Side-chain replacements in a nanobody designed against a DUF6382 protein

The target was a DUF6382 domain-containing protein from Lachnospiraceae.

Target sequence, possibly a single domain: MQIDYKRDLNHTYVILQEEKEPDTASYQIRMLLTNAIPGLLDCKIGKMDDKTLFYYEVTSKQSLQSVFEQRSIGAEALRKLFEQLLDLLEELGQYLLAPDGLVLQPELVFADANLENFSFCYLPGKQGHTGCFQKQIRELMEYLLPKLDHQEQDAVVLGYGLYREISAEIFSVEMIQALLYQTGKEKKETTEQEGKERPRACLKNI

Starting nanobody, numbered sequentially along the chain: DVQLQASGGGSVQAGGSLRLSCVASQNISSFRRVGWYRQVPGSQRERVALIWGDRTNYAGSVEGRFTISRDNAKNSIYLQMNNLKPEDSAVYYCRAKRALSYWGQGTQVTVSS

Co-folded model of the target and the binder:
Amino acid sequence: MQIDYKRDLNHTYVILQEEKEPDTASYQIRMLLTNAIPGLLDCKIGKMDDKTLFYYEVTSKQSLQSVFEQRSIGAEALRKLFEQLLDLLEELGQYLLAPDGLVLQPELVFADANLENFSFCYLPGKQGHTGCFQKQIRELMEYLLPKLDHQEQDAVVLGYGLYREISAEIFSVEMIQALLYQTGKEKKETTEQEGKERPRACLKNI
Amino acid sequence: DVQLQASGGGSVQAGGSLRLSCVASQNISSFRRVGWYRQVPGSQRERVALIWGDRTNYAGSVEGRFTISRDNAKNSIYLQMNNLKPEDSAVYYCRAKRALSYWGQGTQVTVSS
């Protein structure tokens, strides 16, 4: 996968090109181009020398690699990142998009200046197999572990707790939600909702 | 922990308007994800409107007719419903989410032709 950047008037783009040409008539590409999917960067397709290029709008955003090159990550930012990632999995289920299409490399996950909003690239068809999402999220956490603010106990507890759950043989969204709840400002409540009342995300192995 | 109270439902003729309100028991400014869902008996609950951070999203069937909003100072989430149709008749539920989801008890909307 090739990664390029382009600045245009008042816009900045990240440009992704897959090694194999994608099927530009696919359902996944149509969903990306015709919908503003919450949590995903706005995406456009272009051609250059008969190669398909994916343009992601990143104006006024920085990659996690850029943000955390010289600073540590605290519990609040870490919590928001993973909450928004789990919320994005629910959105992908809404649009029938596989989680494996997410691109979770630190240079391709973006944040606003105040670390309130995180945005993700979706690249259909080629980021892997079942379990490719779990590998990517594990690798993202491995990038973040040395960046933890060790002066902040909650950041250490959350960071290593998340890494343990992400690295487990069976990935559990519910266990990650419990960790995020325990370290956040909200008190842990009985998480039942009756099973019949909770909207069920289409999250099988993630 | 957080309780949501939905209100504003009722009966209205087609073409009419209603405004749903959802009041939280505590500050909701930290809830990046709030929304309205609806359910007709015998069907799955479907999402109608969503606020995610600074963005909004609507179901295609209500786009242009419904507007979701929030007022963090009043711990409230709203759904303005204009040009109502009989197919909009349902129980409407508000939702607020951080790590966990919190749901309102529902408010009935009935649109007669």

The structures and binding effects described here were computed, and however reasonable they look, none was measured.

We began in the binder's CDR3 with R98N, which underperformed in silico. The arginine had only grazed E83 and D87 on a target helix, and the asparagine did the same. The contacts did not explain the decline, although a positive charge may have been useful near this acidic surface. R98 stayed.

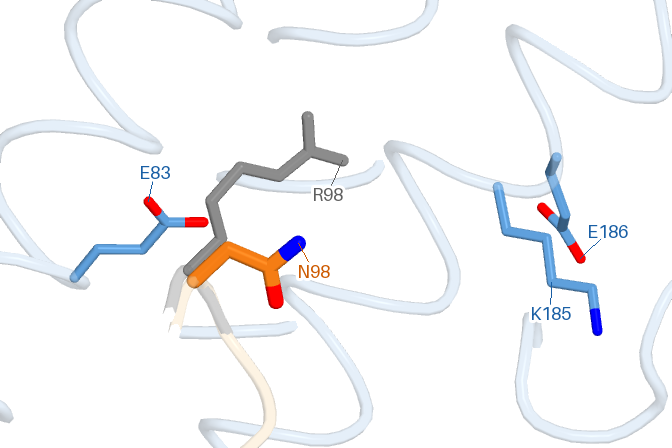
R98N with target residues E83, K185 and E186, showing the old side chain in gray, the new one in orange and the target's residues in blue. Throughout, dashed lines are the polar contacts of just the one model drawn; some don't hold up in repeat predictions, and the text doesn't count them.

Round 2 tried G53F in CDR2 and gave a better predicted binder. Glycine had scarcely reached the target's N117, whereas the phenylalanine lay against Q84 and the loop residues E116 and N117. The binder's R32 exchanged a hydrogen bond to N117 for a salt bridge with E83, and its W52 left Q84. The ring probably filled unused space, since even polar residues offer carbon surfaces to pack against. This design became the running best.

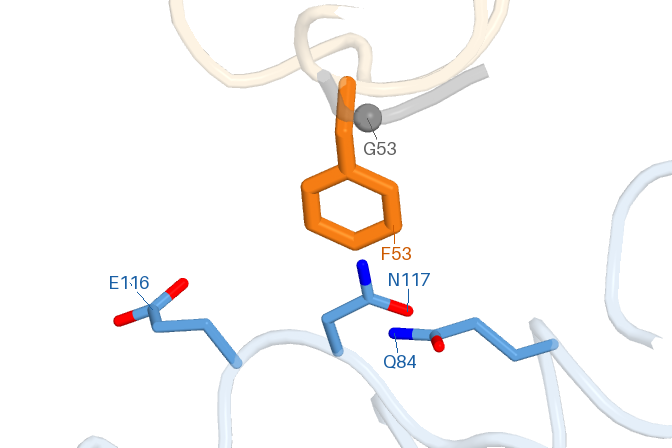
G53F with the target's Q84, E116 and N117.

With R95Y, in CDR3, the modelled interaction got much weaker. The arginine had formed a salt bridge with the target's E90, which a neutral tyrosine could not reproduce. The variant had no reliable pose, so the importance of that charge pair was only an inference. We kept R95.

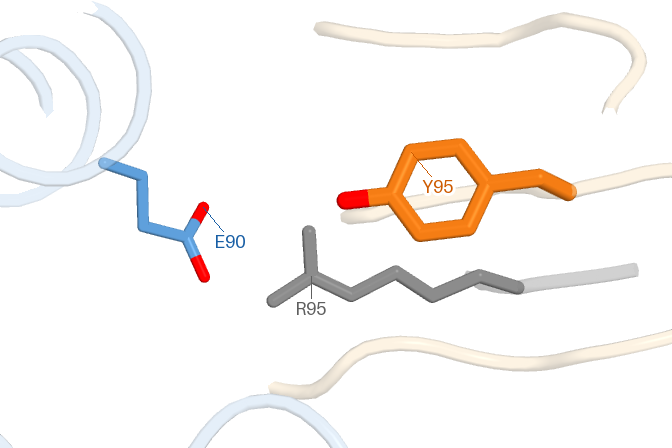
R95Y beside the target's E90.

Round 4 added a hydroxyl to the new CDR2 ring. This replacement, F53Y, was predicted to weaken binding. The tyrosine hydrogen-bonded to the target's N117 and still rested on it, but gave up Q84 and E116. The pose moved, and the binder's R32 lost its salt bridge with E83. One new hydrogen bond apparently did not repay the broader packing of phenylalanine, which was retained.

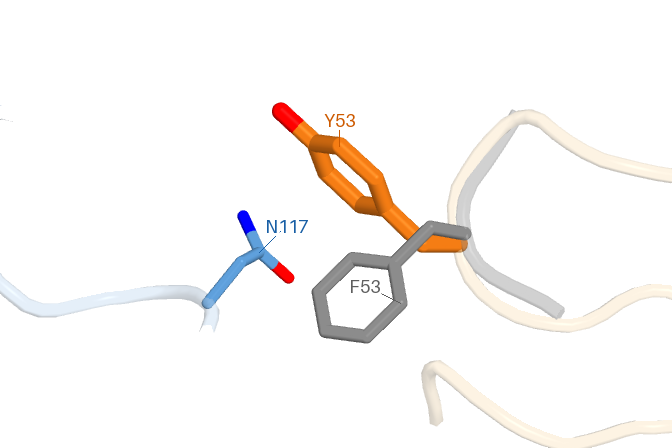
F53Y near the target's N117, with the old binder laid onto the new pose.

Next came R33Y in CDR1, a far poorer predicted binder. The arginine had leaned on the target's D87 and paired with E90 and E91. Tyrosine packed against D87 and E91 without those salt bridges, and the binder shifted: its K97 reached E90 while its N57 left P38. A bulky, rigid ring may have fitted badly among these acidic side chains, and it was not kept.

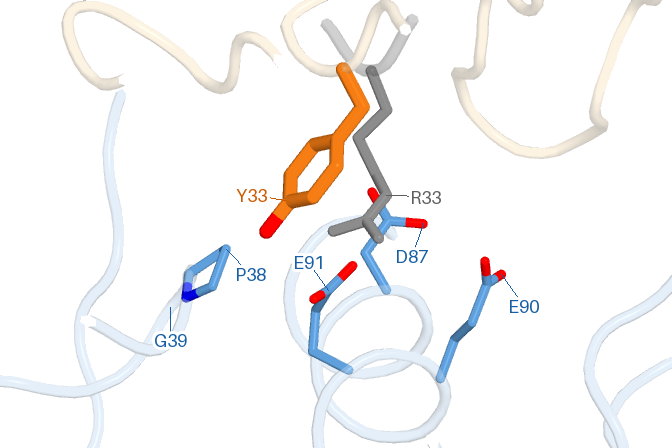
R33Y with target residues P38, G39, D87, E90 and E91.

In round 6, Y102F at the end of CDR3 was predicted to be tolerated, with essentially no change. Both rings only brushed the target's Y181, so the hydroxyl seemed dispensable. The binder's N57 again came away from P38, suggesting that this contact mattered little by itself. The running best kept its tyrosine.

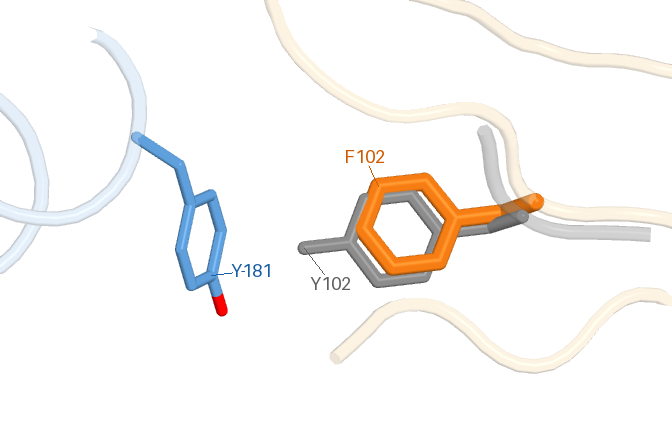
Y102F near the target's Y181.

K97S, also in CDR3, underperformed in silico. Lysine had made a salt bridge with the target's D87, while the short, neutral serine hardly reached it, and the binder's N57 no longer packed on P38. The missing charge pair was the likeliest cause, and the lysine remained.

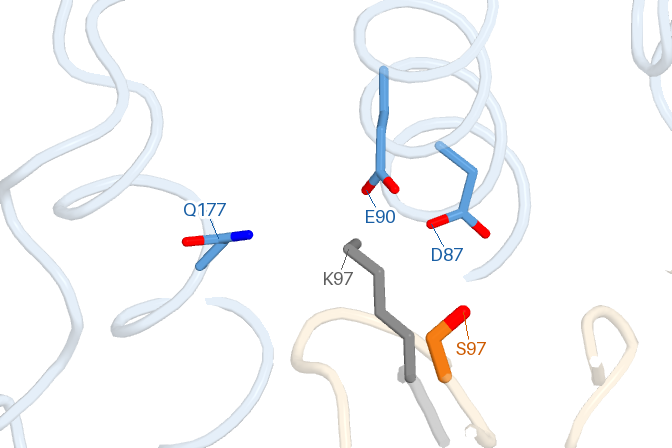
K97S with the target's D87, E90 and Q177.

Round 8 returned to the end of CDR3 with Y102K, which was predicted to be severely damaging. No dependable pose emerged. Because the tyrosine had made such light contact with the target's Y181, direct interactions could hardly account for this. Given that phenylalanine had been tolerated, an aromatic ring here may have supported the binder's own loop. Y102 stayed.

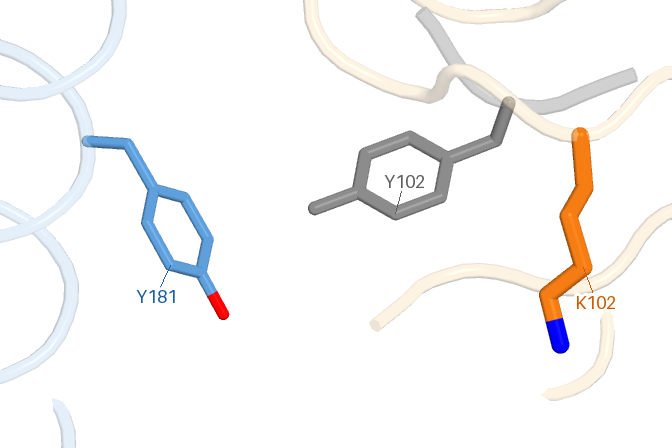
Y102K near the target's Y181, with the variant laid onto the earlier design's pose.

For R98Y in CDR3, the modelled interaction became far weaker. In the running best, the arginine sat near the target's K188, a potentially repulsive pairing. Tyrosine removed it and only skimmed E83, while the binder's R32 gained a salt bridge with D87 and its N57 lost P38. These changes offered no clear explanation. Both neutral replacements had now fallen short, perhaps because the wider acidic surface favored a positive charge, and R98 was retained.

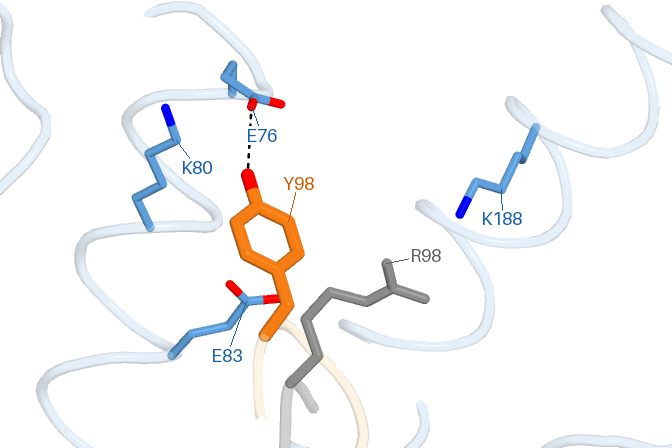
R98Y among target residues E76, K80, E83 and K188.

Round 10 tested K97R in CDR3, which underperformed by a wide margin in silico. Lysine had paired with the target's D87. Arginine preserved that salt bridge, packed against D87 and also bridged to E90, so the contacts gave no reason for the loss. Together with the serine result, this suggested that the site needed lysine's slender shape as well as its charge. K97 stayed.

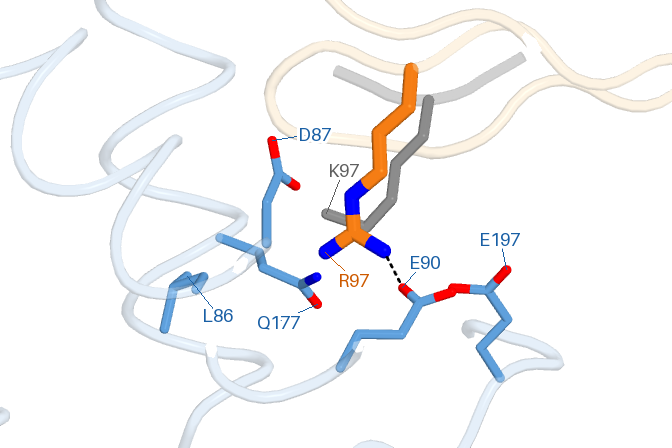
K97R with target residues L86, D87, E90, Q177 and E197.

W52Y, in CDR2, was predicted to be advantageous. Tryptophan had covered P38 and G39 in a target loop, and tyrosine held on to P38 alone. Aromatic rings pack well against proline, but the reduced contact did not itself explain a gain. Possibly the smaller ring sat more comfortably beside the binder's F53. The running best now carried Y52 and F53.

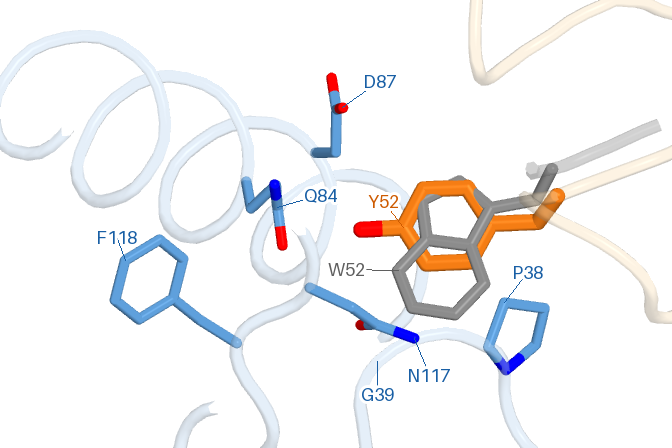
W52Y with target residues P38, G39, Q84, D87, N117 and F118.

In round 12, the nearby CDR2 replacement L50V was predicted to weaken binding sharply. Leucine had packed against the target's P38, whereas valine made no lasting contact with the target. The binder's R33 also traded its packing on D87 for a hydrogen bond to that residue's backbone. Valine, though still hydrophobic, was probably too short to reach the proline, and we kept leucine.

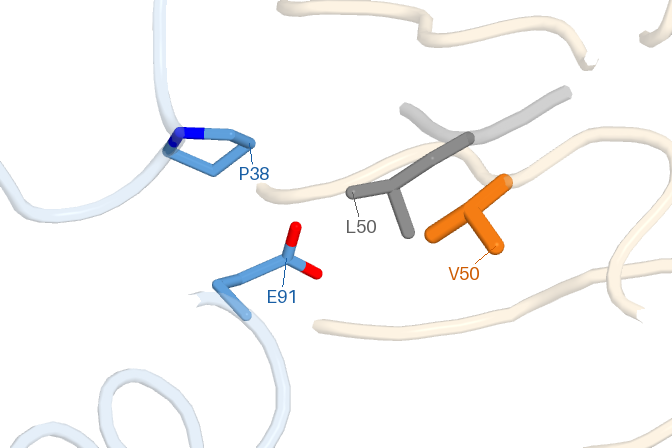
L50V with the target's P38 and E91.

F53K, again in CDR2, made a poorer predicted binder. Lysine hydrogen-bonded to the target's Q84 and lay along Q84 and N117, but lost the ring's contact with E116. Elsewhere, the binder's R33 stopped packing on E91 and its A99 left E83. As with tyrosine, a hydrogen bond seemed a poor exchange for phenylalanine's fit, so F53 remained.

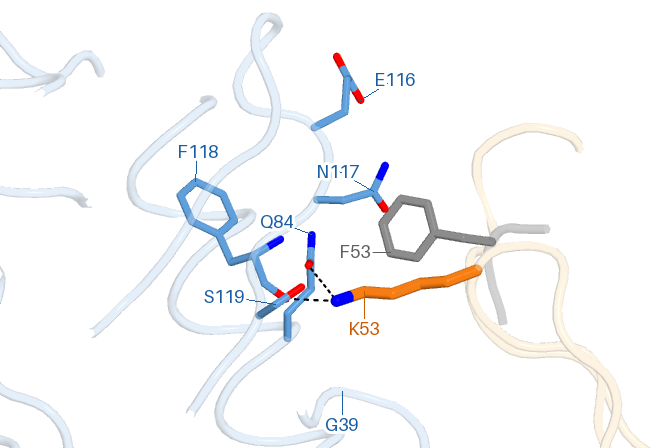
F53K with target residues G39, Q84, E116, N117, F118 and S119.

Round 14 put Y102D into CDR3, and the modelled interaction weakened greatly. Aspartate lost even the tyrosine's faint touch on the target's Y181, and the pose changed. The binder's R98 now packed on L86 and Q177 and paired with E90, but its K97 lost the D87 salt bridge, and its R33 and A99 lost packing on E91 and E83, respectively. Both charges had fared badly here, consistent with a structural role for the ring, which stayed.

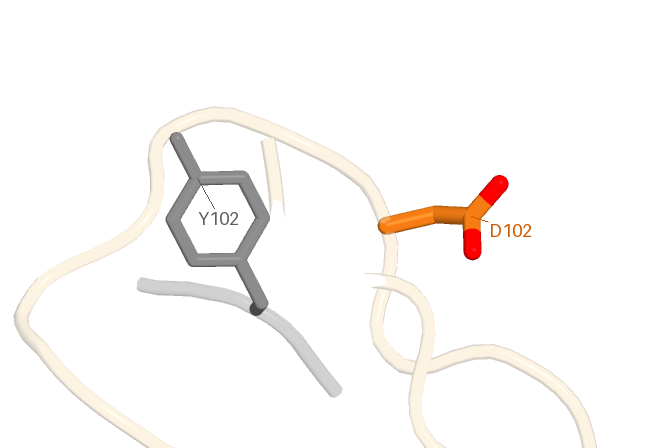
Y102D with the old binder laid onto the new pose and no target residue close enough to be drawn.

R33S in CDR1 left predicted binding about the same. Serine made no persistent target contact, surrendering arginine's packing on D87 and E91 and its salt bridges with E90 and E91. In a shifted pose, the binder's Y52 hydrogen-bonded to D87 and its K97 paired with E90, while its A99 left E83, L180 and Y181. The new contacts may have compensated. Lost charge alone therefore seemed unlikely to explain the earlier tyrosine result. The running best was unchanged.

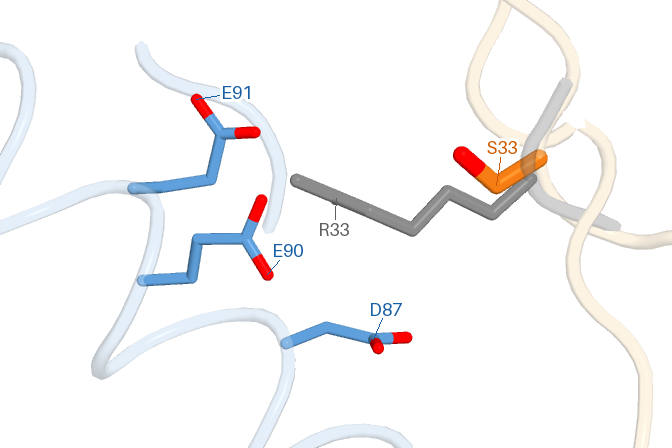
R33S with the target's D87, E90 and E91.

Round 16 tried R33K at the same CDR1 position, and it outperformed the running best in silico. Lysine maintained the salt bridges with the target's E90 and E91 without arginine's packing on D87 and E91. A slimmer side chain may have delivered the charge with less crowding, which would also fit the tolerance of serine and the cost of tyrosine. K33 was carried forward.

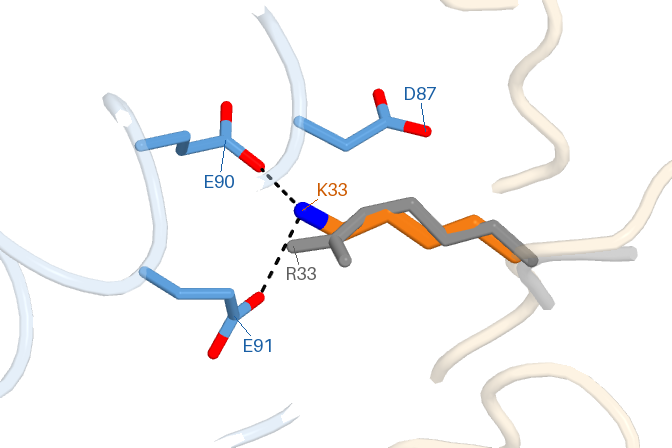
R33K with the target's D87, E90 and E91.

The best design overall thus combined R33K, W52Y and G53F. It was a far better predicted binder than the starting nanobody, and its interface was modelled with confidence.

Final nanobody: DVQLQASGGGSVQAGGSLRLSCVASQNISSFRKVGWYRQVPGSQRERVALIYFDRTNYAGSVEGRFTISRDNAKNSIYLQMNNLKPEDSAVYYCRAKRALSYWGQGTQVTVSS

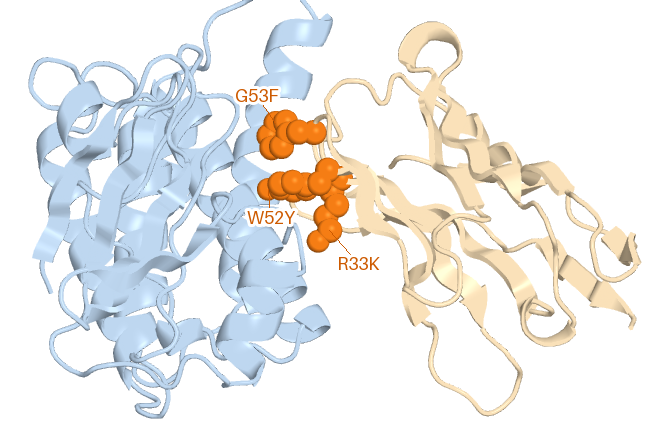
The whole final complex, with the target in pale blue, the binder in pale orange and the side chains that differ from the start as orange spheres.

What did this target want? The predictions favored positive side chains along its acidic helix. The binder's R32 paired with E83 and D87, K97 with D87, R95 with E90, K33 with E90 and E91, and the framework residue R47 with E91. Lysine was preferred to arginine at 33 and 97, while arginine did better than the neutral alternatives at 95 and 98.

Against the target's loops, the predictions favored well-sized packing groups in CDR2: leucine at 50 and tyrosine at 52 on P38, and phenylalanine at 53 across Q84, E116 and N117. Other binder contacts were never varied, including R55 with the target's D42, N57 with its A36, P38 and Y95, and D1, A99 and L100 around its Y181.

The predictions argued against tyrosine at binder positions 33, 95 and 98, shorter side chains at 50 and 97, polar replacements for F53, and a charge in place of the aromatic ring at 102. They also cautioned against judging by contacts alone, since an added salt bridge or hydrogen bond could accompany a poorer predicted binder, and a barely engaged residue could be costly to replace.